Nanobody mutations against a Bacillota helix-turn-helix regulator

The target was a helix-turn-helix transcriptional regulator from Bacillota, possibly a single domain of it: MKPRTWLKDYRSHFNYTQNDMAELLGIAVTTYASYEQGHRTPKVSSAKRYAQKMNINWSYFFTDDVRISYHNNKKEVTA

The starting nanobody, numbered sequentially along the chain, was: QVQLVESGGGLVQAGGSLTLSCVASGRTDSLNAMGWFRQAPGKEREFVAAIVLIISKTNYADSVKGRFTISRDDAKNTVYLQMNSLKPEETAVYYCAASKPPTLSPPSDEYDYWGQGTQVTVSS

Modelled complex:
Amino acid sequence: MKPRTWLKDYRSHFNYTQNDMAELLGIAVTTYASYEQGHRTPKVSSAKRYAQKMNINWSYFFTDDVRISYHNNKKEVTA
Amino acid sequence: QVQLVESGGGLVQAGGSLTLSCVASGRTDSLNAMGWFRQAPGKEREFVAAIVLIISKTNYADSVKGRFTISRDDAKNTVYLQMNSLKPEETAVYYCAASKPPTLSPPSDEYDYWGQGTQVTVSS
């Protein structure tokens, strides 16, 4: 299982803990951690809700090797 | 298609208090953070405070910590800035800002929408 490093990059940019991410997404911290570690994948409907709250493309949850970086405080995404 | 309208500005004596309000309207369901900036004449716009609308996280500029409080109304698209122990150097136009991402970051380019501002004047 491949970790979703883009999730860690995202929350690090906003200075969020995993607990903060879980609260933002309305899920248990263990569930969020499993998404970040790549052990679980959310359903499409859930991913769309999460992506709206995060202001990202929901497809990132289903795309290998997504990278998010910020340059001059602007988001850059590679996949 | 978000509009932000500030209110509550005015003239106050040093050591006094004011509460600013910012009402968001339009497609506000995409907003995840709101904040306050200020700009004194001849100076750059500076960060004052921000709040993530869904979770209990706030950030304050060091210069206002302990004196200013940002809060939100759960039932409305409104944030407040309670300003206590005001100093003359805090005279500025205060701007409401909002962002789609849940940012607490000070840089202004992380905020997508801006109000027209409300004047706060602190007399000595």

All the structures and binding effects described here came from computational prediction, not from measurement.

The first variant, N32E/P102L, used the starting nanobody as its template. In CDR1, Asn32 had rested on target Lys53 and hydrogen-bonded to the backbone of Gln52 and Lys53. In CDR3, Pro102 had packed against target Tyr10, Leu24 and Met54, with a backbone hydrogen bond to Tyr16. The pair was predicted to be harmful, and no reliable bound structure emerged. Replacing proline may have loosened the loop, but either mutation could have been responsible.

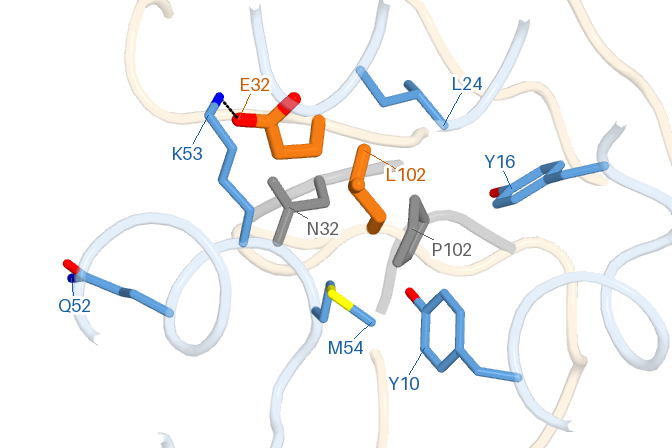
N32E and P102L near target Tyr10, Tyr16, Leu24 and Lys53, with old side chains gray, new ones orange and target residues blue. Each close-up shows one of several predicted models, with close polar atoms joined by dashes; the text goes by what most predictions agree on, which may be fewer bonds.

I55A/E110D shortened two side chains. Ile55 in CDR2 had lain against target Tyr16, Glu23 and Leu24, while Glu110 in CDR3 had hydrogen-bonded to target His13. This was a poorer predicted binder, with an uncertain placement on the target. Alanine offers less hydrophobic surface and aspartate less reach, and either might have mattered.

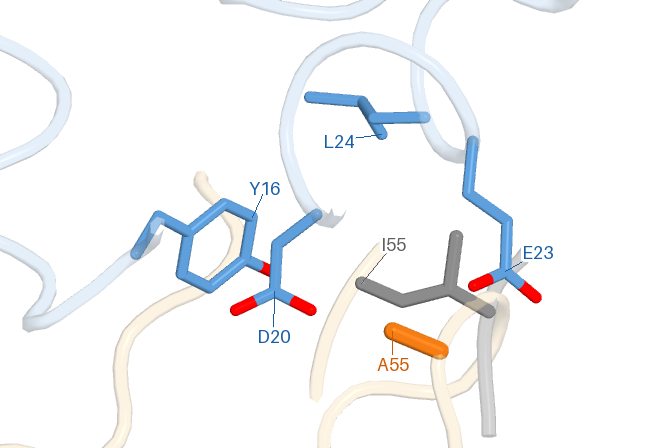
I55A beside target Tyr16, Asp20, Glu23 and Leu24.

T103Y/D109L changed two CDR3 residues: Thr103, which sat against target Phe14, and Asp109, which only grazed target Asn72 and Asn73. Together they were predicted to be harmful. The complex could not be modelled with confidence, so crowding by the larger tyrosine remained only a guess.

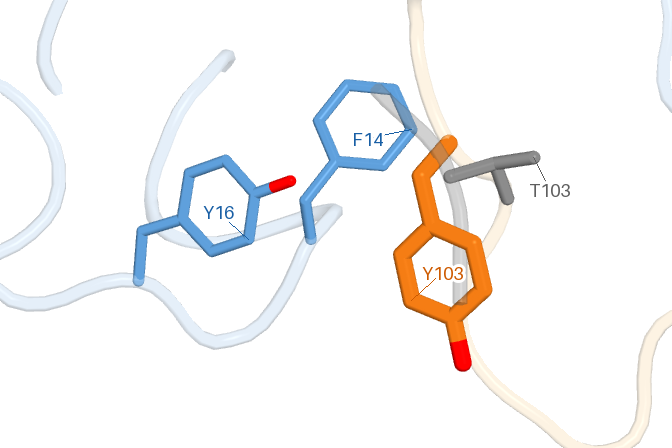
T103Y beside target Phe14 and Tyr16.

K57H replaced a CDR2 lysine that lay against target Tyr16 and Asp20 and formed a salt bridge with the latter. The result was a poorer predicted binder with no dependable docking position. Histidine is shorter and mostly uncharged at neutral pH, so it probably could not stand in for lysine next to the aspartate.

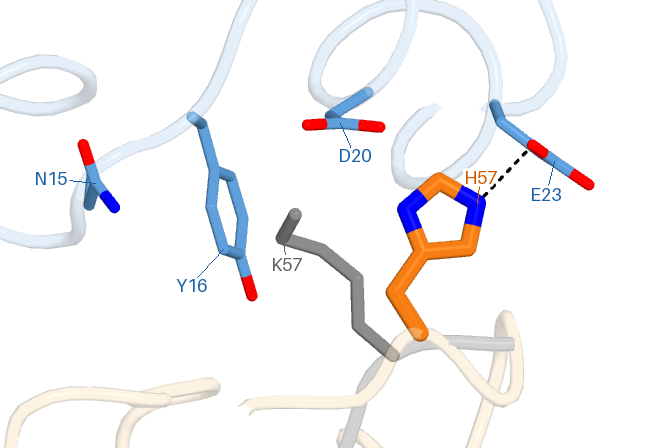
K57H near target Asn15, Tyr16, Asp20 and Glu23.

K57R/K100R exchanged that same lysine for arginine, along with CDR3 Lys100, which had touched target Asn55. Both charges were preserved, yet the combination was predicted to be harmful and gave no trustworthy complex. Side-chain shape may have mattered as well as charge at one or both sites.

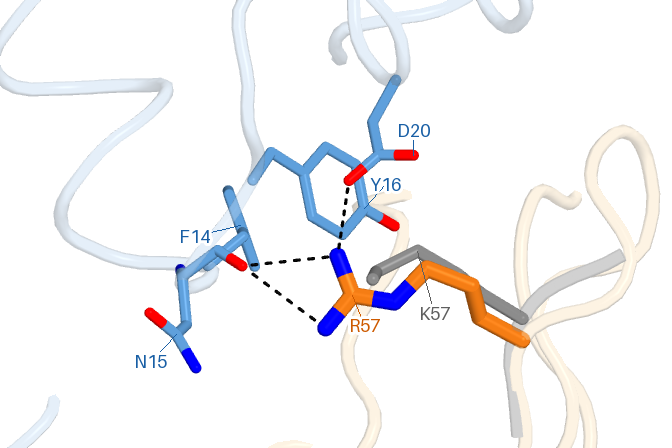
K57R near target Phe14, Asn15, Tyr16 and Asp20.

I55G/D109E removed the isoleucine side chain from target Tyr16, Glu23 and Leu24, and lengthened Asp109 near target Asn72 and Asn73. It made a poorer predicted binder, again without a settled binding mode. Lost hydrophobic packing and a more flexible CDR2 backbone were plausible causes, although the glycine was not tested alone.

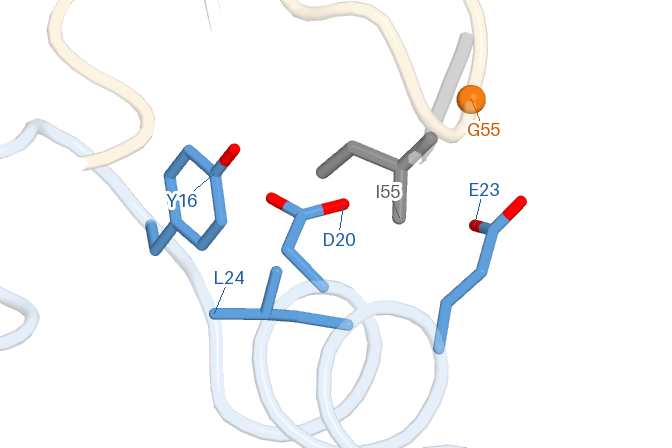
I55G beside target Tyr16, Asp20, Glu23 and Leu24.

I55W/S56D put a large ring on that same target patch and an acid at neighboring Ser56, which had made no lasting contact. These mutations were predicted to be harmful, and the nanobody's position was unresolved. Tryptophan may have fitted badly, or the aspartate may have been repelled by target Asp20 and Glu23.

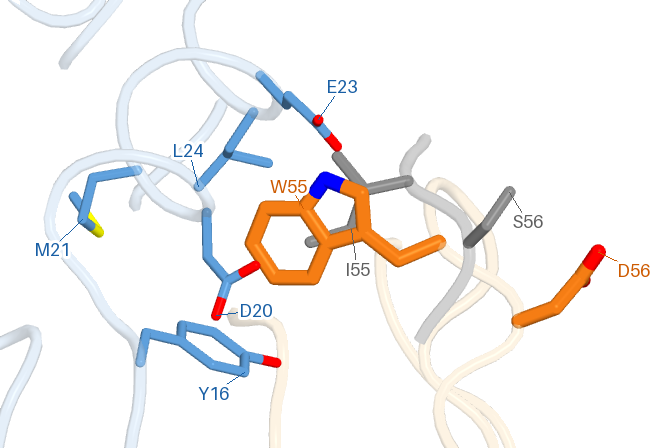
I55W and S56D near target Tyr16, Asp20, Met21, Glu23 and Leu24.

P101W replaced a CDR3 proline that had touched target Phe14 and Asn55. This variant was a far better predicted binder and became the template. Trp101 kept both contacts, extended to target Tyr10, Ile68 and Tyr70, and hydrogen-bonded to the Tyr70 backbone. The nanobody's Pro102 also gained contact with target Phe14. The indole apparently filled an aromatic, hydrophobic site that proline had left largely empty, with its ring NH available as a hydrogen-bond donor.

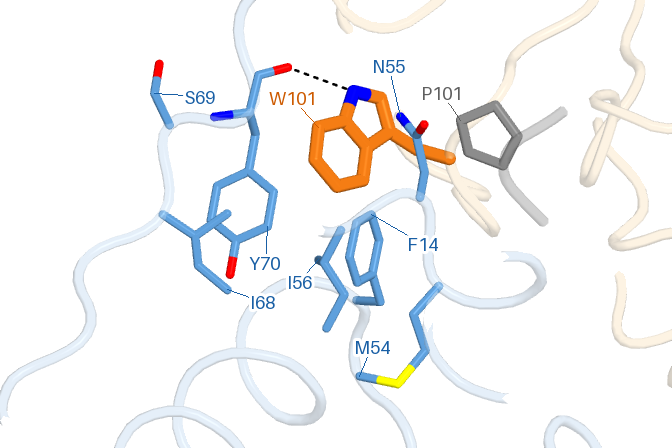
P101W among target Phe14, Met54, Asn55, Ile68 and Tyr70.

N32S/D112R was built on that template, in which Asn32 still rested on target Lys53 and bonded to its backbone. Asp112 in CDR3 hydrogen-bonded to target Asn72 and made a main-chain bond with Glu76. The pair was predicted to be helpful, and both mutations were carried forward. Ser32 only brushed target Lys53, and Arg112 lay against Asn72. With hydrogen bonds lost at both positions, the contacts did not explain the gain.

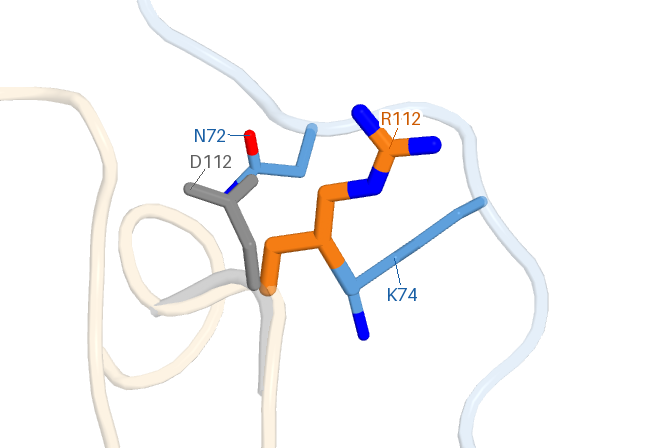
D112R near target Asn72 and Lys74.

K57W/D109N altered Lys57, still against target Tyr16 and paired with Asp20, and Asp109, which now hydrogen-bonded to target His71 and, backbone to backbone, to Asn72. It was a much poorer predicted binder. Trp57 touched target Tyr16, Asp20 and Glu23 and bonded to Glu23, but the salt bridge was gone, and Asn109 kept neither hydrogen bond. Ile55 lost target Tyr16 and Glu23, and Lys100 lost target Asn55. New bonds from the nanobody's Ser99 and Trp101 to target Asn72 apparently could not make up for these losses.

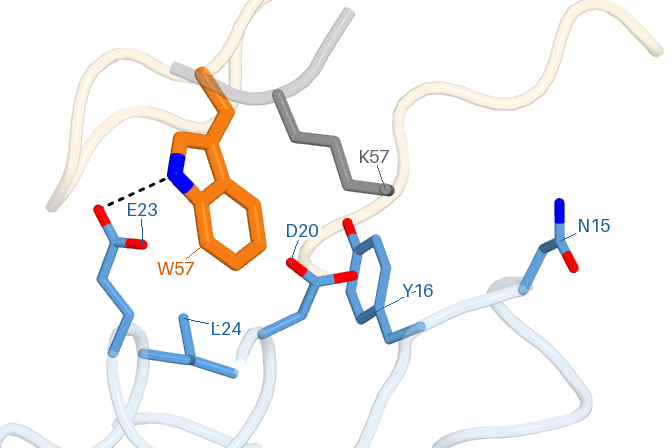
K57W near target Asn15, Tyr16, Asp20, Glu23 and Leu24.

S105N/D109E changed CDR3 Ser105, which had no regular partner on the target, and Asp109, with its bonds to target His71 and Asn72. The combination was predicted to be harmless but no real improvement, so the template stayed. Asn105 reached the backbone of target His13 with a hydrogen bond, while Glu109 only skimmed His71. A gain and a loss may have cancelled.

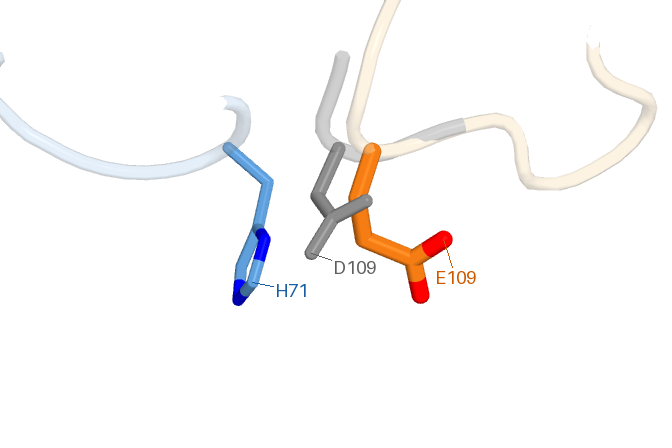
D109E beside target His71.

V52A/D109E paired the same change to the His71- and Asn72-bonded aspartate with a trim of CDR2 Val52, which had scarcely touched target Tyr16. This too was predicted to be harmless, without advancing on the template. Ala52 remained marginal, and Glu109 kept only the backbone bond to target Asn72. Ile55 gained contact with target Asp20, Ser56 bonded to Glu23, and Lys57 bonded to the Asn15 backbone, while Pro102 lost target Leu24. A small resettling of CDR2 may have balanced the losses.

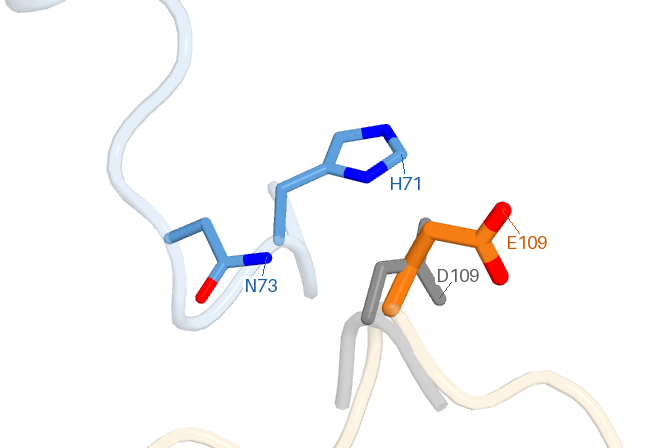
D109E near target His71 and Asn73.

W101L/R112D replaced Trp101, which lay against target Tyr10, Phe14, Asn55 and Tyr70 and bonded to the Tyr70 backbone, and reverted Arg112, which leaned on target Asn72. The pair was predicted to be very harmful, leaving no convincing complex. Because Asp112 had been present when P101W succeeded, the leucine was the likelier cause. It is hydrophobic but lacks the broad ring and the NH donor.

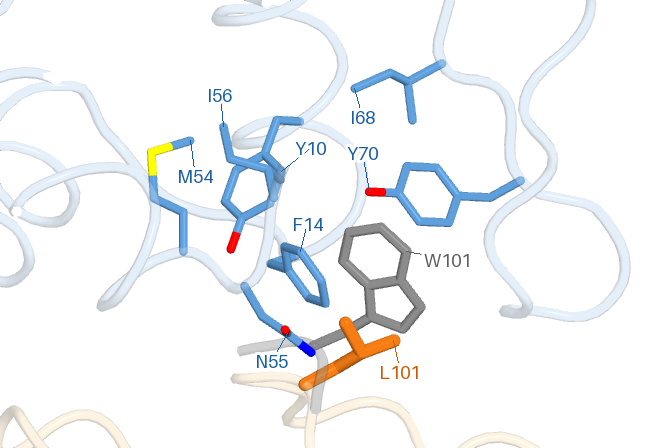
W101L among target Tyr10, Phe14, Asn55, Ile68 and Tyr70.

D109M/R112K changed the aspartate bonded to target His71 and Asn72 and the arginine resting on Asn72. A poorer predicted binder resulted, in which Met109 made only glancing contact with target Asn72, and Lys112 with Lys74 and Lys75. CDR3 seemed to have lost some of its hold on this polar target loop.

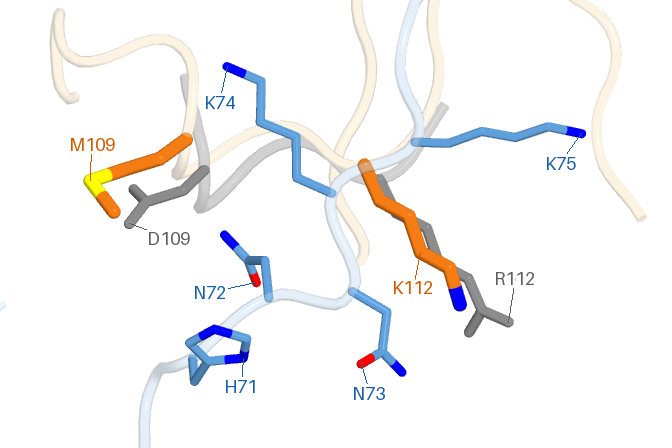
D109M and R112K near target His71, Asn72, Asn73, Lys74 and Lys75.

V52A/S105N combined the mutations at Val52, on the fringe of target Tyr16, and Ser105, which lacked a steady contact. This was a better predicted binder and became the template. Ala52 still hardly met the target, but Asn105 bonded to the backbone of target His13. Ile55 added target Asp20, Lys57 bonded to the Asn15 backbone, and Pro102 packed on Tyr16. Each mutation had been neutral alongside D109E, so either their benefits added up or the glutamate had masked them.

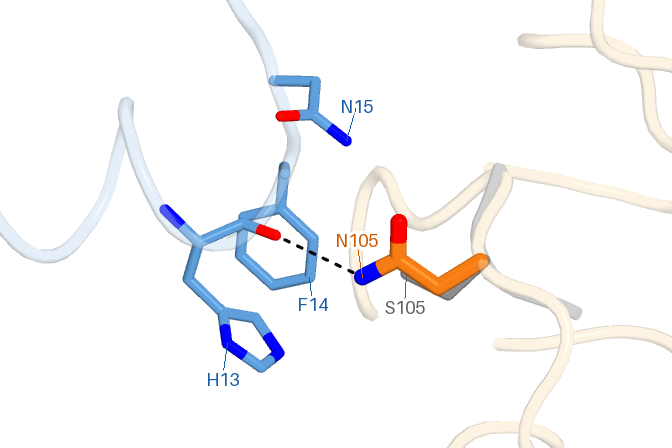
S105N beside target His13, Phe14 and Asn15.

I55R/D109Q replaced Ile55, now against target Tyr16, Asp20, Glu23 and Leu24, and Asp109, which touched target His71 and bonded to the Asn72 backbone. The two were predicted to be strongly harmful. Gln109 retained the backbone bond, but Arg55 held no stable contact, despite the nearby acids. This suggested that the site needed compact hydrophobic packing more than a complementary charge.

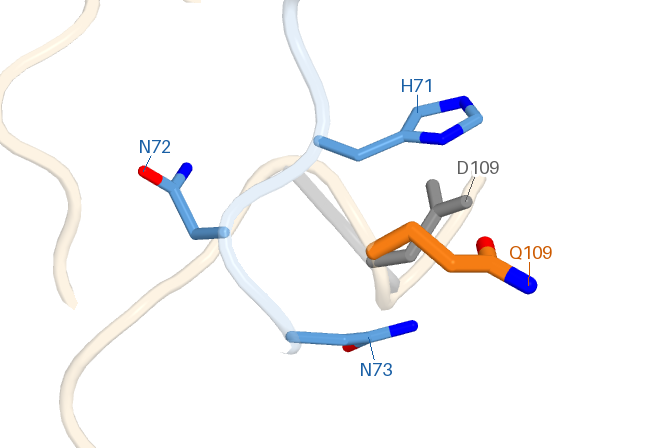
D109Q near target His71, Asn72 and Asn73.

I55N/T103W put a polar side chain in place of that same isoleucine and a bulky one in place of Thr103, against target Phe14. It was a far poorer predicted binder and could not be placed reliably. Both changes echoed earlier variants, so lost hydrophobicity at nanobody position 55, crowding at 103, or both may have contributed.

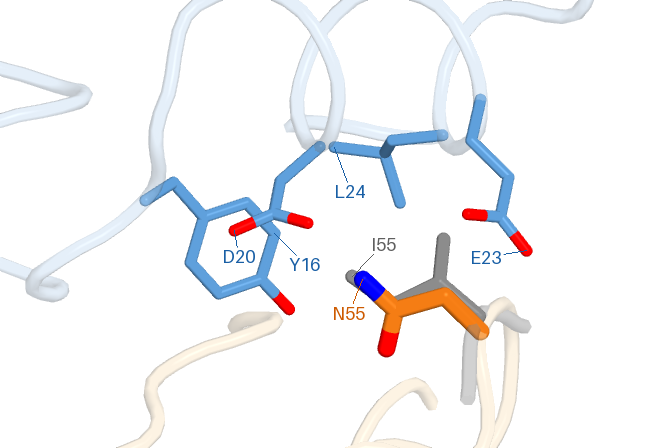
I55N, laid onto the template's pose, beside target Tyr16, Asp20, Glu23 and Leu24.

The best design overall carried N32S/V52A/P101W/S105N/D112R. It was a far better predicted binder than the starting nanobody, with a confidently modelled interface.

Its sequence was: QVQLVESGGGLVQAGGSLTLSCVASGRTDSLSAMGWFRQAPGKEREFVAAIALIISKTNYADSVKGRFTISRDDAKNTVYLQMNSLKPEETAVYYCAASKWPTLNPPSDEYRYWGQGTQVTVSS

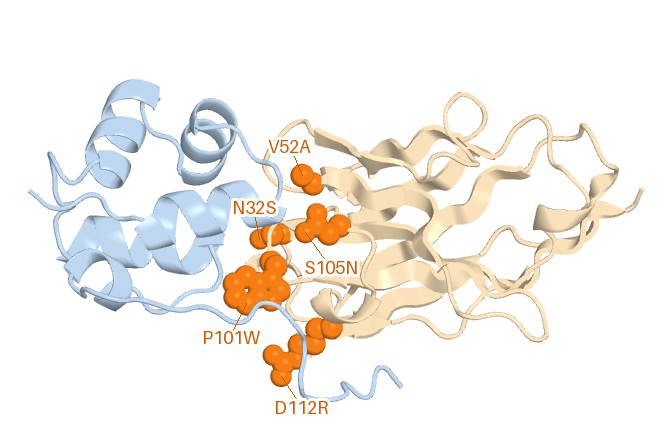
The whole final complex, with the target pale blue, the nanobody pale orange and side chains that differ from the start as orange spheres.

Above all, the predictions favored tryptophan at nanobody position 101, packed among target Tyr10, Phe14, Asn55, Ile68 and Tyr70 and bonded to the Tyr70 backbone. It was the only mutation shown to be helpful on its own. Beside it, they favored keeping Pro102 against target Tyr10, Phe14 and Tyr16, a small Thr103 on Phe14, and Lys100 on target Asn55.

In CDR2, the predictions favored a medium-sized hydrophobic Ile55 over target Tyr16 and Leu24, with Ile54 also on Leu24, and Lys57 for the salt bridge to target Asp20. Polar CDR3 residues completed the interface, with Asn105 and Glu110 bonding to target His13, and Asp109 and Arg112 meeting the loop at target His71 and Asn72. Small residues were accepted at nanobody positions 32 and 52.

The changes to avoid, on these predictions, were any of the tested replacements of the nanobody's Ile55 or Lys57, leucine at 101 or 102, and large aromatics at 103. Apart from K57H, all of these came paired with another mutation, so their individual costs remained inferences.